Designing a minibinder against a pyridoxamine 5'-phosphate oxidase family protein

A glycine sits in the middle of a helix on this target, a pyridoxamine 5'-phosphate oxidase family protein from Alphaproteobacteria. The site runs along that helix and on to a stretch rich in proline and aspartate. All structures and binding effects here are computed, not measured.

Target: MDEQLLDQIKRILATGKDMTIATIRDDGFPQATTVSYVSDGMNIYFGCDLNAQKARNISRNNKVSLTIDLDYTDWNEIEGVSMAALAERITDPDEMQHMGQLMLEKFPQVASLIPDDPDTLTIIKVTPKVVSVLDYSKGFGHTDLVEL

Starting binder, 63 residues: MIIVLFIFYTNDEKYFIRFIIVKLEDGKIVDVEFIKELKNLTREEAKEKYKKIKEEALEEYEQ

Predicted starting complex, target first:
């Protein structure tokens, strides 16, 4: 296990604000959506409406894919991750509280988004399984593969 | 800055609401205070109590 690659992945997760996550619809087509996320080490969390299509897709098939691409001004600065991951709804109140605290630090504006109906929010935990690390500073199109 | 965090969860068809105060300074959490947890509510009770406590908390802590 390359510790420098793991540290790079964690930094990319901590730096990025949005991710594009692909979930599998009932009919087999992927559904790609952009969500704001938080991370804790290698763990990724996001919230969505309990009835959102992506939440229903995940409850049926927890295999997901996602990308996080950092901003750049020059192609030789391109950096990001593409991964296969497992998603699950979390139900533990301590883990929910932890995620909420991470969200408040990363996106303080969520403090003004207190819902009127609290049982419409679900929290999804995403656990990476295979990560492609894009780093064009090492060469155009350079990727490293990390299996977890 | 003081922010109220509500954790709404279910267990065995009952509803629970945990109320936490989070204190932020310069974008970092400097204190977390557990206020209370309402347990074993029906869905109707949970919605009523959430609304009441949300109003009270916003009035008390976000001024």
């Amino acid at each position: 296990m390359d510790e420098q690659l793991l540290d790079q992945i964690k930094r990319i997760l901590a730096t990025g604000k949005d991710m594009t996550i692909a979930t599998i619809r009932d009919d087999g087509f992927p559904q790609a959506t952009t969500v704001s996320y938080v991370s804790d080490g290698m763990n990724i969390y996001f919230g969505c409406d309990l009835n959102a299509q992506k939440a229903r897709n995940i409850s049926r098939n927890n295999k997901v894919s996602l990308t996080i691409d950092l901003d750049y001004t020059d192609w030789n600065e391109i950096e990001g991750v593409s991964m296969a991951a497992l998603a699950e709804r979390i139900t533990d109140p301590d883990e929910m509280q932890h995620m909420g605290q991470l969200m408040l630090e990363k996106f303080p504006q969520v403090a003004s988004l207190i819902p009127d109906d609290p049982d419409t929010l679900t929290i999804i935990k995403v656990t990476p399984k295979v990560v492609s690390v894009l780093d064009y500073s090492k060469g155009f199109g350079h990727t490293d593969l990390v299996e977890l | 800055m003081i922010i109220v965090l509500f954790i709404f969860y279910t267990n065995d068809e009952k509803y629970f609401i945990r109320f936490i105060i989070v204190k932020l300074e310069d974008g970092k959490i400097v204190d977390v205070e557990f206020i209370k947890e309402l347990k074993n509510l029906t869905r109707e009770e949970a919605k009523e109590k959430y609304k009441k406590i949300k109003e009270e908390a916003l009035e008390e802590y976000e001024q």

The binder lays three strands against the target helix around the glycine, G100, while its own helix faces target residues I114 to D119. Every residue numbered above 63 belongs to the target. Each candidate is compared with the parent sequence, the best design so far.

1. Problem: Is L5→N/K54→M a good or bad idea for binding? Solution: Bad; predicted binding drops. On the binder's first strand, L5 covers target G100, but polar asparagine finds no steady partner. On its helix, M54 still touches I114 but loses the lysine's salt bridge to D116 and hydrogen bond to the P115 backbone. Either loss could be responsible.

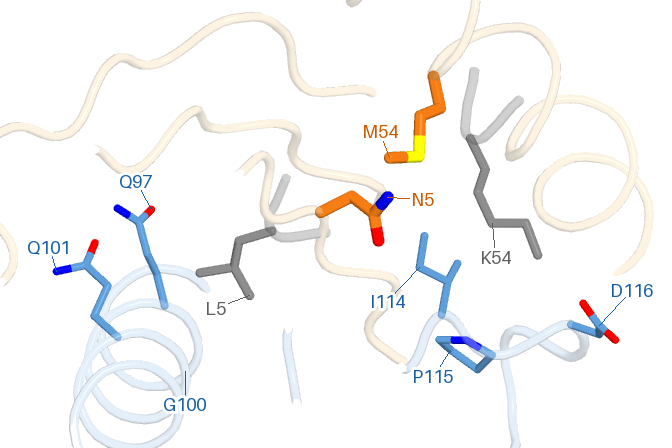
L5→N/K54→M near target G100, I114, P115 and D116, with old side chains gray, new ones orange and target residues blue. Throughout, dashed lines are the polar contacts of just the one model drawn; only those that persist from model to model count as bonds in the text.

2. Problem: How does Y9→P change affinity? Solution: It lowers predicted affinity. The first-strand tyrosine rests against target P93 and M96. Proline gives up both for a backbone hydrogen bond to R89, and the binder shifts, losing contacts with G100, A111 and I114. Proline lacks a backbone NH, so it may also disturb the strand.

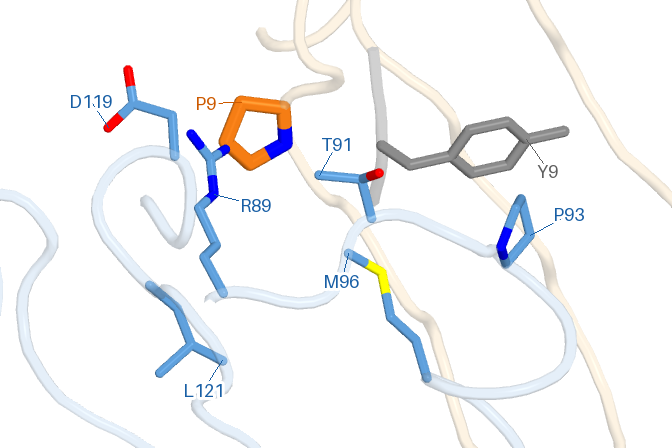
Y9→P with target R89, P93 and M96.

3. Problem: How does R18→Q/R43→K stack up against the parent sequence? Solution: Far behind in predicted binding, with no reliable placement on the target. R18, on the second strand, ordinarily lies against P93, pairs with D94 and hydrogen-bonds to Q97, while helix residue R43 pairs with D119. Glutamine removes a charge and lysine keeps one, which casts suspicion on position 18 without isolating it.

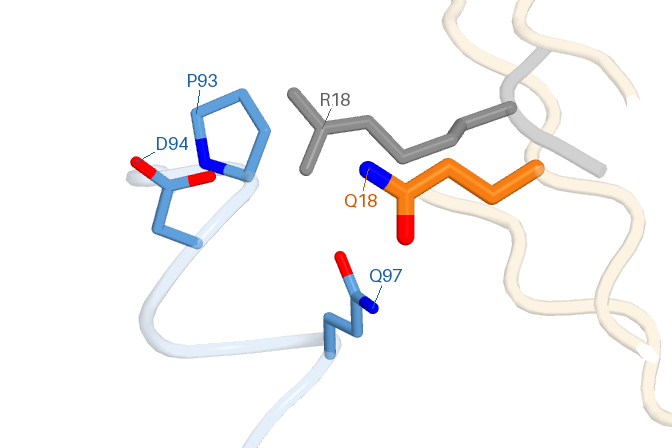
R18→Q with target P93, D94 and Q97.

4. Problem: Does F6→L make binding more or less favorable? Solution: More favorable, by prediction. The first-strand phenylalanine touches target I114, whereas the smaller leucine has no lasting target contact. Binder K54 gains a hydrogen bond to the I114 backbone, and Y50 loses its bond to the P115 backbone. This exchange does not clearly explain the gain. F6→L joins the parent sequence.

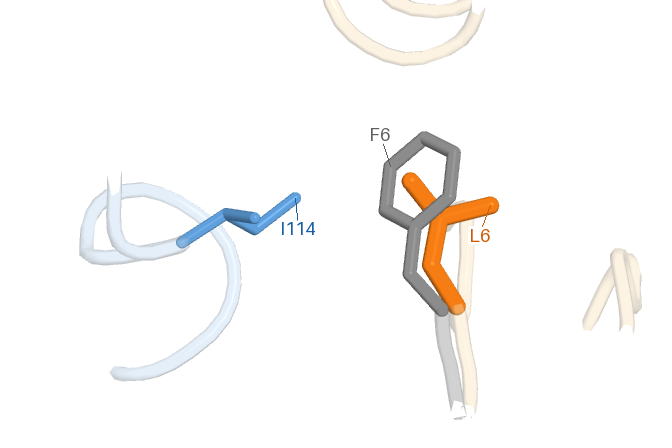
F6→L beside target I114.

5. Problem: On a budget that covers only improved binders, does L5→I/R18→F qualify? Solution: No; predicted binding falls sharply, and the binder's position becomes uncertain. Isoleucine changes the shape of the side chain facing G100. Phenylalanine can neither pair with D94 nor hydrogen-bond to Q97 as arginine does, a plausible cause, though both substitutions may contribute.

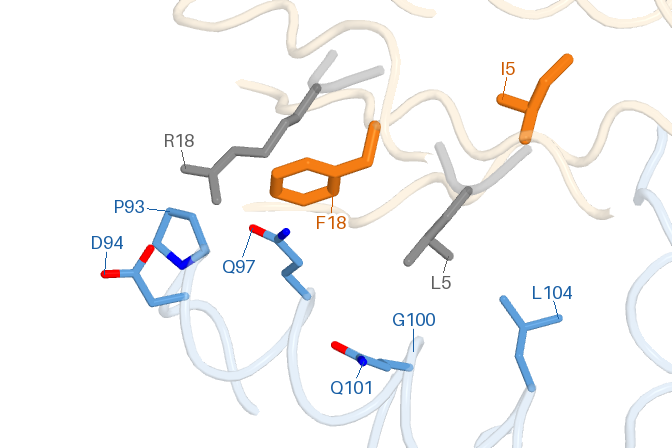
L5→I/R18→F with target P93, D94, Q97 and G100.

6. Problem: Does binding drop with I29→N? Solution: Yes, it is predicted to. On the third strand, I29 nestles against target Q101 and E105 and makes a backbone hydrogen bond to E105. Asparagine only grazes E105. These polar target residues have hydrocarbon stems, which isoleucine probably covers better.

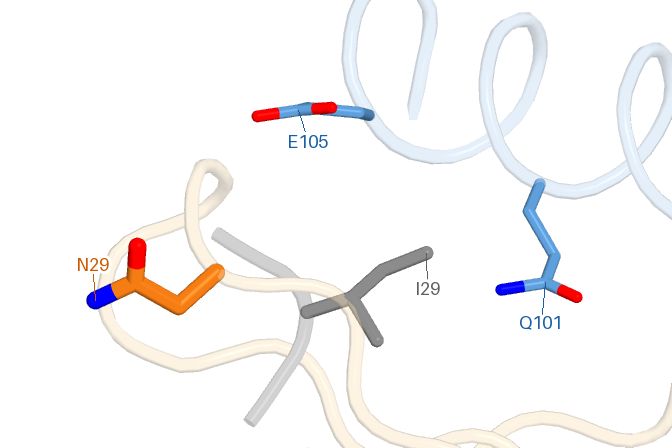
I29→N with target Q101 and E105.

7. Problem: Is Y9→I/I29→K a good or bad idea? Solution: Bad; computed binding drops a long way. K29 keeps the isoleucine's contacts and adds a hydrogen bond to Q101. I9, however, leaves P93 and M96 and merely brushes R89, T91 and D119, while binder I3 and L5 lose their footing on the target. The contacts point toward the missing tyrosine, but neither substitution is tested alone.

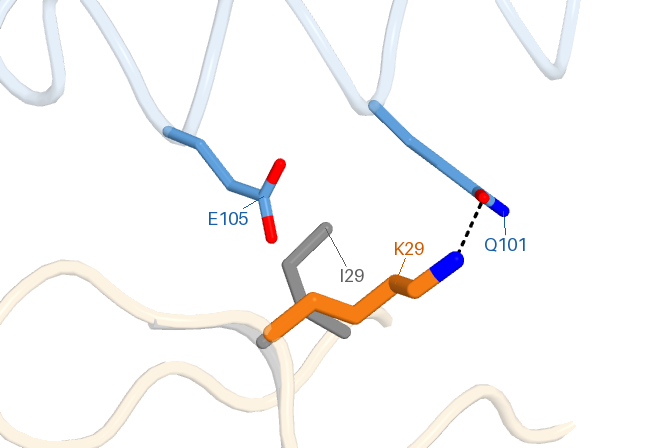
I29→K with target Q101 and E105.

8. Problem: What does L58→N do to affinity? Solution: Predicted affinity stays about the same. This leucine, late in the binder's helix, only skims target I114, and asparagine makes no consistent contact. There seems to be little to lose here. The parent sequence keeps L58.

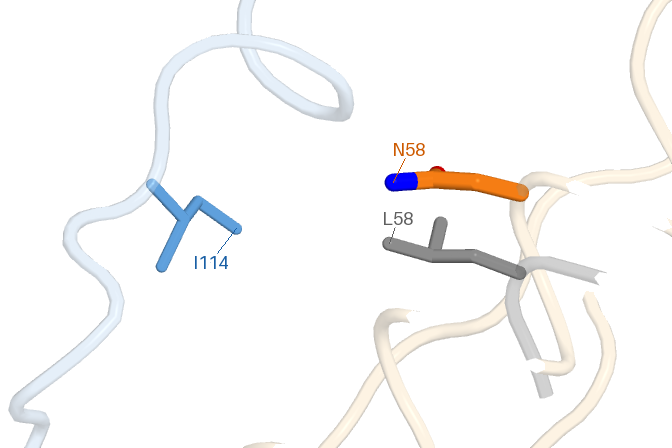
L58→N near target I114.

9. Problem: How does R18→E compare with the parent sequence? Solution: It is far behind in predicted binding, with no dependable bound arrangement. Glutamate puts a negative charge where arginine pairs with target D94, so repulsion is plausible, on top of the lost interactions with P93 and Q97. Here a change at position 18 is enough by itself.

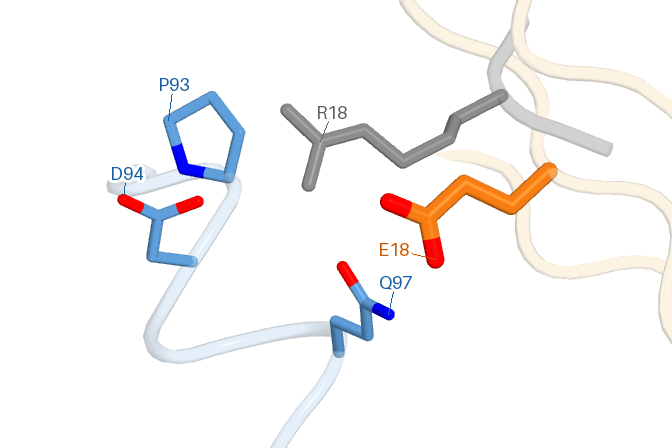
R18→E with target P93, D94 and Q97.

10. Problem: How does K47→R affect the favorability of binding? Solution: Hardly at all, in the model. The helix lysine forms a salt bridge with target D117, and arginine's broader tip reaches D119 as well. Such exposed charge pairs compete with water, which may be why the extra reach buys nothing. K47 stays.

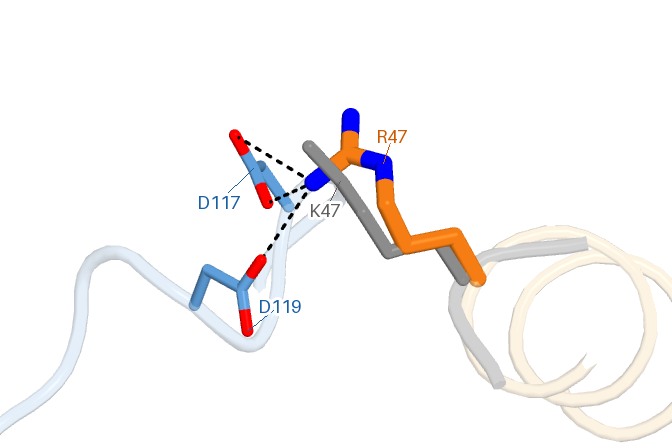
K47→R with target D117 and D119.

11. Problem: If only improvements earn a place, does I29→Y qualify? Solution: No; predicted binding is much weaker. Tyrosine still leans on target E105 but loses the backbone hydrogen bond and the contact with Q101. The bulky ring may keep the third strand from settling close to the target helix.

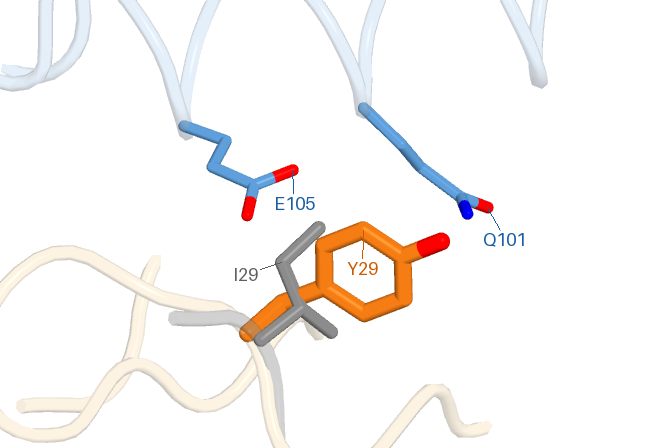
I29→Y with target Q101 and E105.

12. Problem: Does binding drop with Y50→F? Solution: No, it is predicted to hold steady. Without the hydroxyl, this ring on the binder's helix still meets target P118 and also touches I114, D116 and L121, while K54 loses its hydrogen bond to the P115 backbone. The hydroxyl appears dispensable, but with no clear gain, Y50 remains.

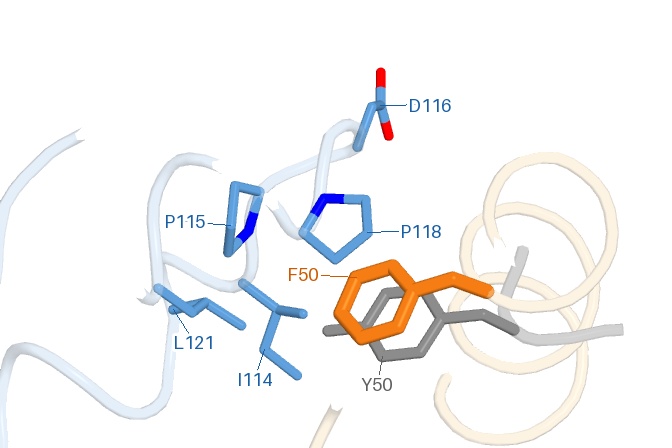
Y50→F with target I114, D116, P118 and L121.

13. Problem: Is R18→N a good or bad idea? Solution: Bad; predicted binding falls steeply, and no convincing complex emerges. Asparagine is short and neutral, poorly suited to spanning target P93, D94 and Q97. Repulsion therefore cannot be the whole story at this position: arginine's charge, reach or both seem necessary.

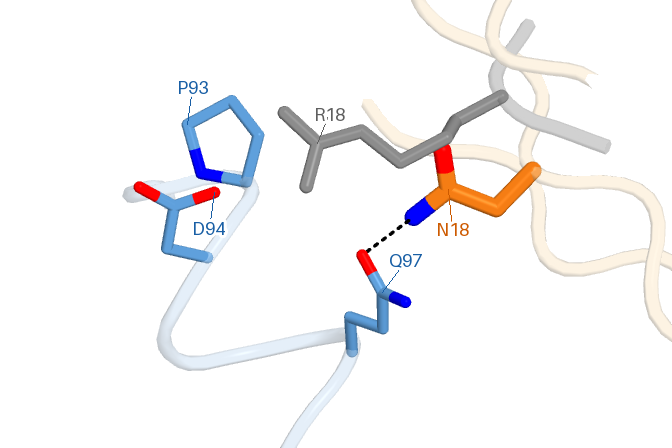
R18→N with target P93, D94 and Q97.

14. Problem: How does R43→K/E62→L change affinity? Solution: Computed affinity is essentially unchanged. K43 preserves the salt bridge to target D119, and position 62, at the end of the binder's helix, has no stable target contact either way. Lysine's apparent tolerance here suggests that R18→Q drives the loss in candidate 3. Neither substitution is kept.

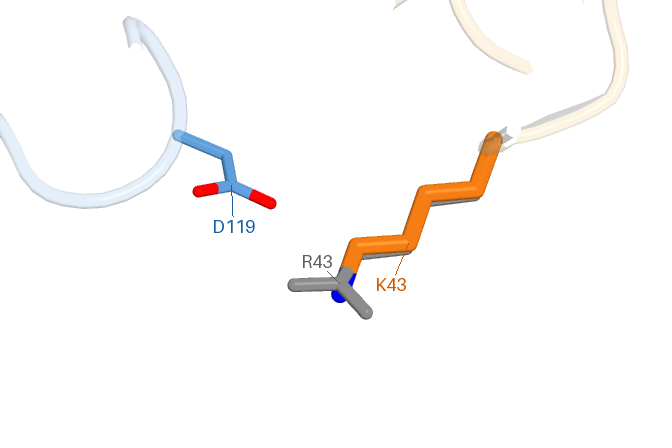
R43→K with target D119.

15. Problem: Where does L24→M/Y50→I stand against the parent sequence? Solution: Behind it in predicted binding. On the second strand, M24 sits more firmly against target L104 and E105 than leucine does. I50 still touches P118, but binder F8 slips off that proline and K47 loses its salt bridge to D117. Removing the ring may unsettle this region, although the methionine could share the blame.

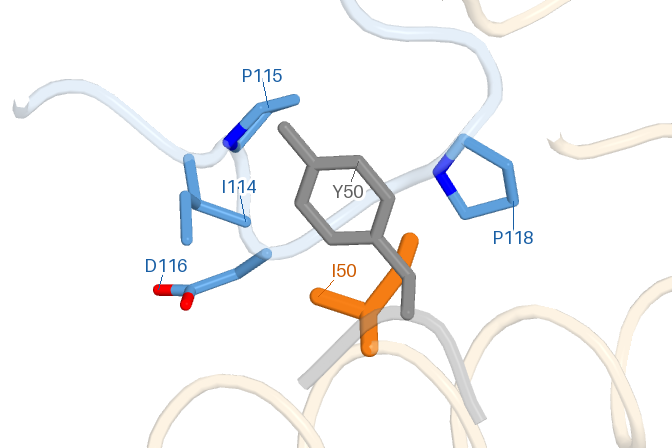
Y50→I with target I114, P115, D116 and P118, the old binder laid onto the new pose.

16. Problem: Does I3→L/I21→L make binding more or less favorable? Solution: Predicted favorability goes up. On the first strand, L3 keeps target L104 and A111 and also reaches P108. Binder L5 adds Q101 and L104, though Y9 loses M96 and K54 its bond to the P115 backbone. Position 21, on the second strand, has no steady target contact before or after. Fuller hydrophobic packing could explain the gain, but neither substitution can claim it alone. Both are kept.

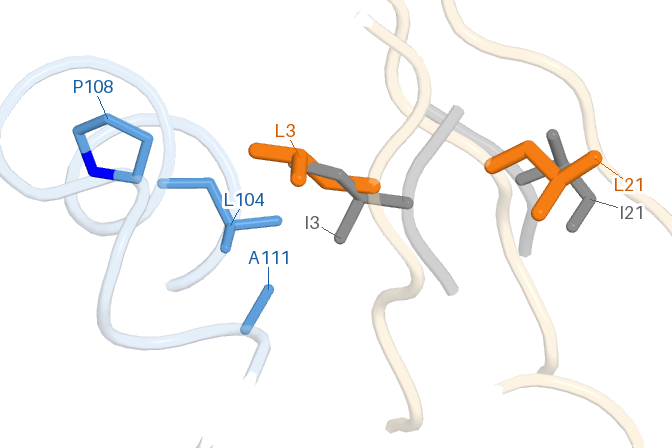
I3→L/I21→L, shown with target L104, P108 and A111.

The best design overall carries I3→L/F6→L/I21→L. It is predicted to bind better than the start, with a confidently modelled interface.

Final binder: MILVLLIFYTNDEKYFIRFILVKLEDGKIVDVEFIKELKNLTREEAKEKYKKIKEEALEEYEQ

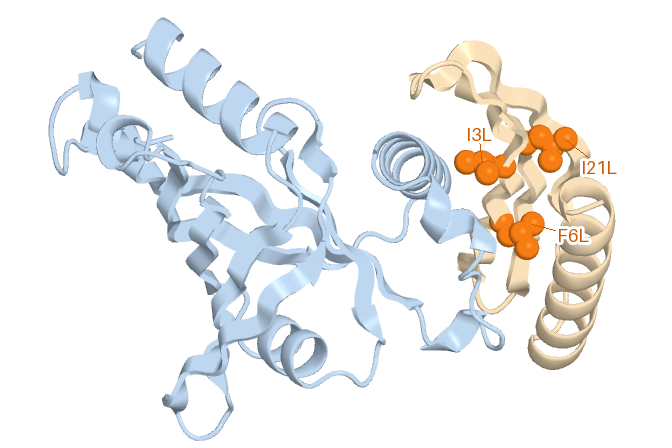
The final complex, with the target pale blue, the binder pale orange and side chains that differ from the start as orange spheres.

So what does this target want? Above all, the predictions favor arginine at binder position 18, facing target P93, D94 and Q97. Every candidate that replaces it fares far worse. Along the target helix, they favor hydrophobic cover: L3 and L5 over the surface from G100 to A111, supported by I7, I20, V22 and V32, with Y9 against P93 and I29 against Q101 and E105. Leucine is preferred to phenylalanine at position 6, despite making no steady contact.

At the acidic stretch, the favored design places positive side chains at 43, 47 and 54, opposite target D119, D117 and D116. Lysine and arginine look interchangeable at 43 and 47. F8 and an aromatic ring at 50, either tyrosine or phenylalanine, cover P118. The predictions argue against neutral or acidic replacements for R18, proline at 9, and asparagine or tyrosine at 29, while the substitutions tried at 58 and 62 offer no apparent gain.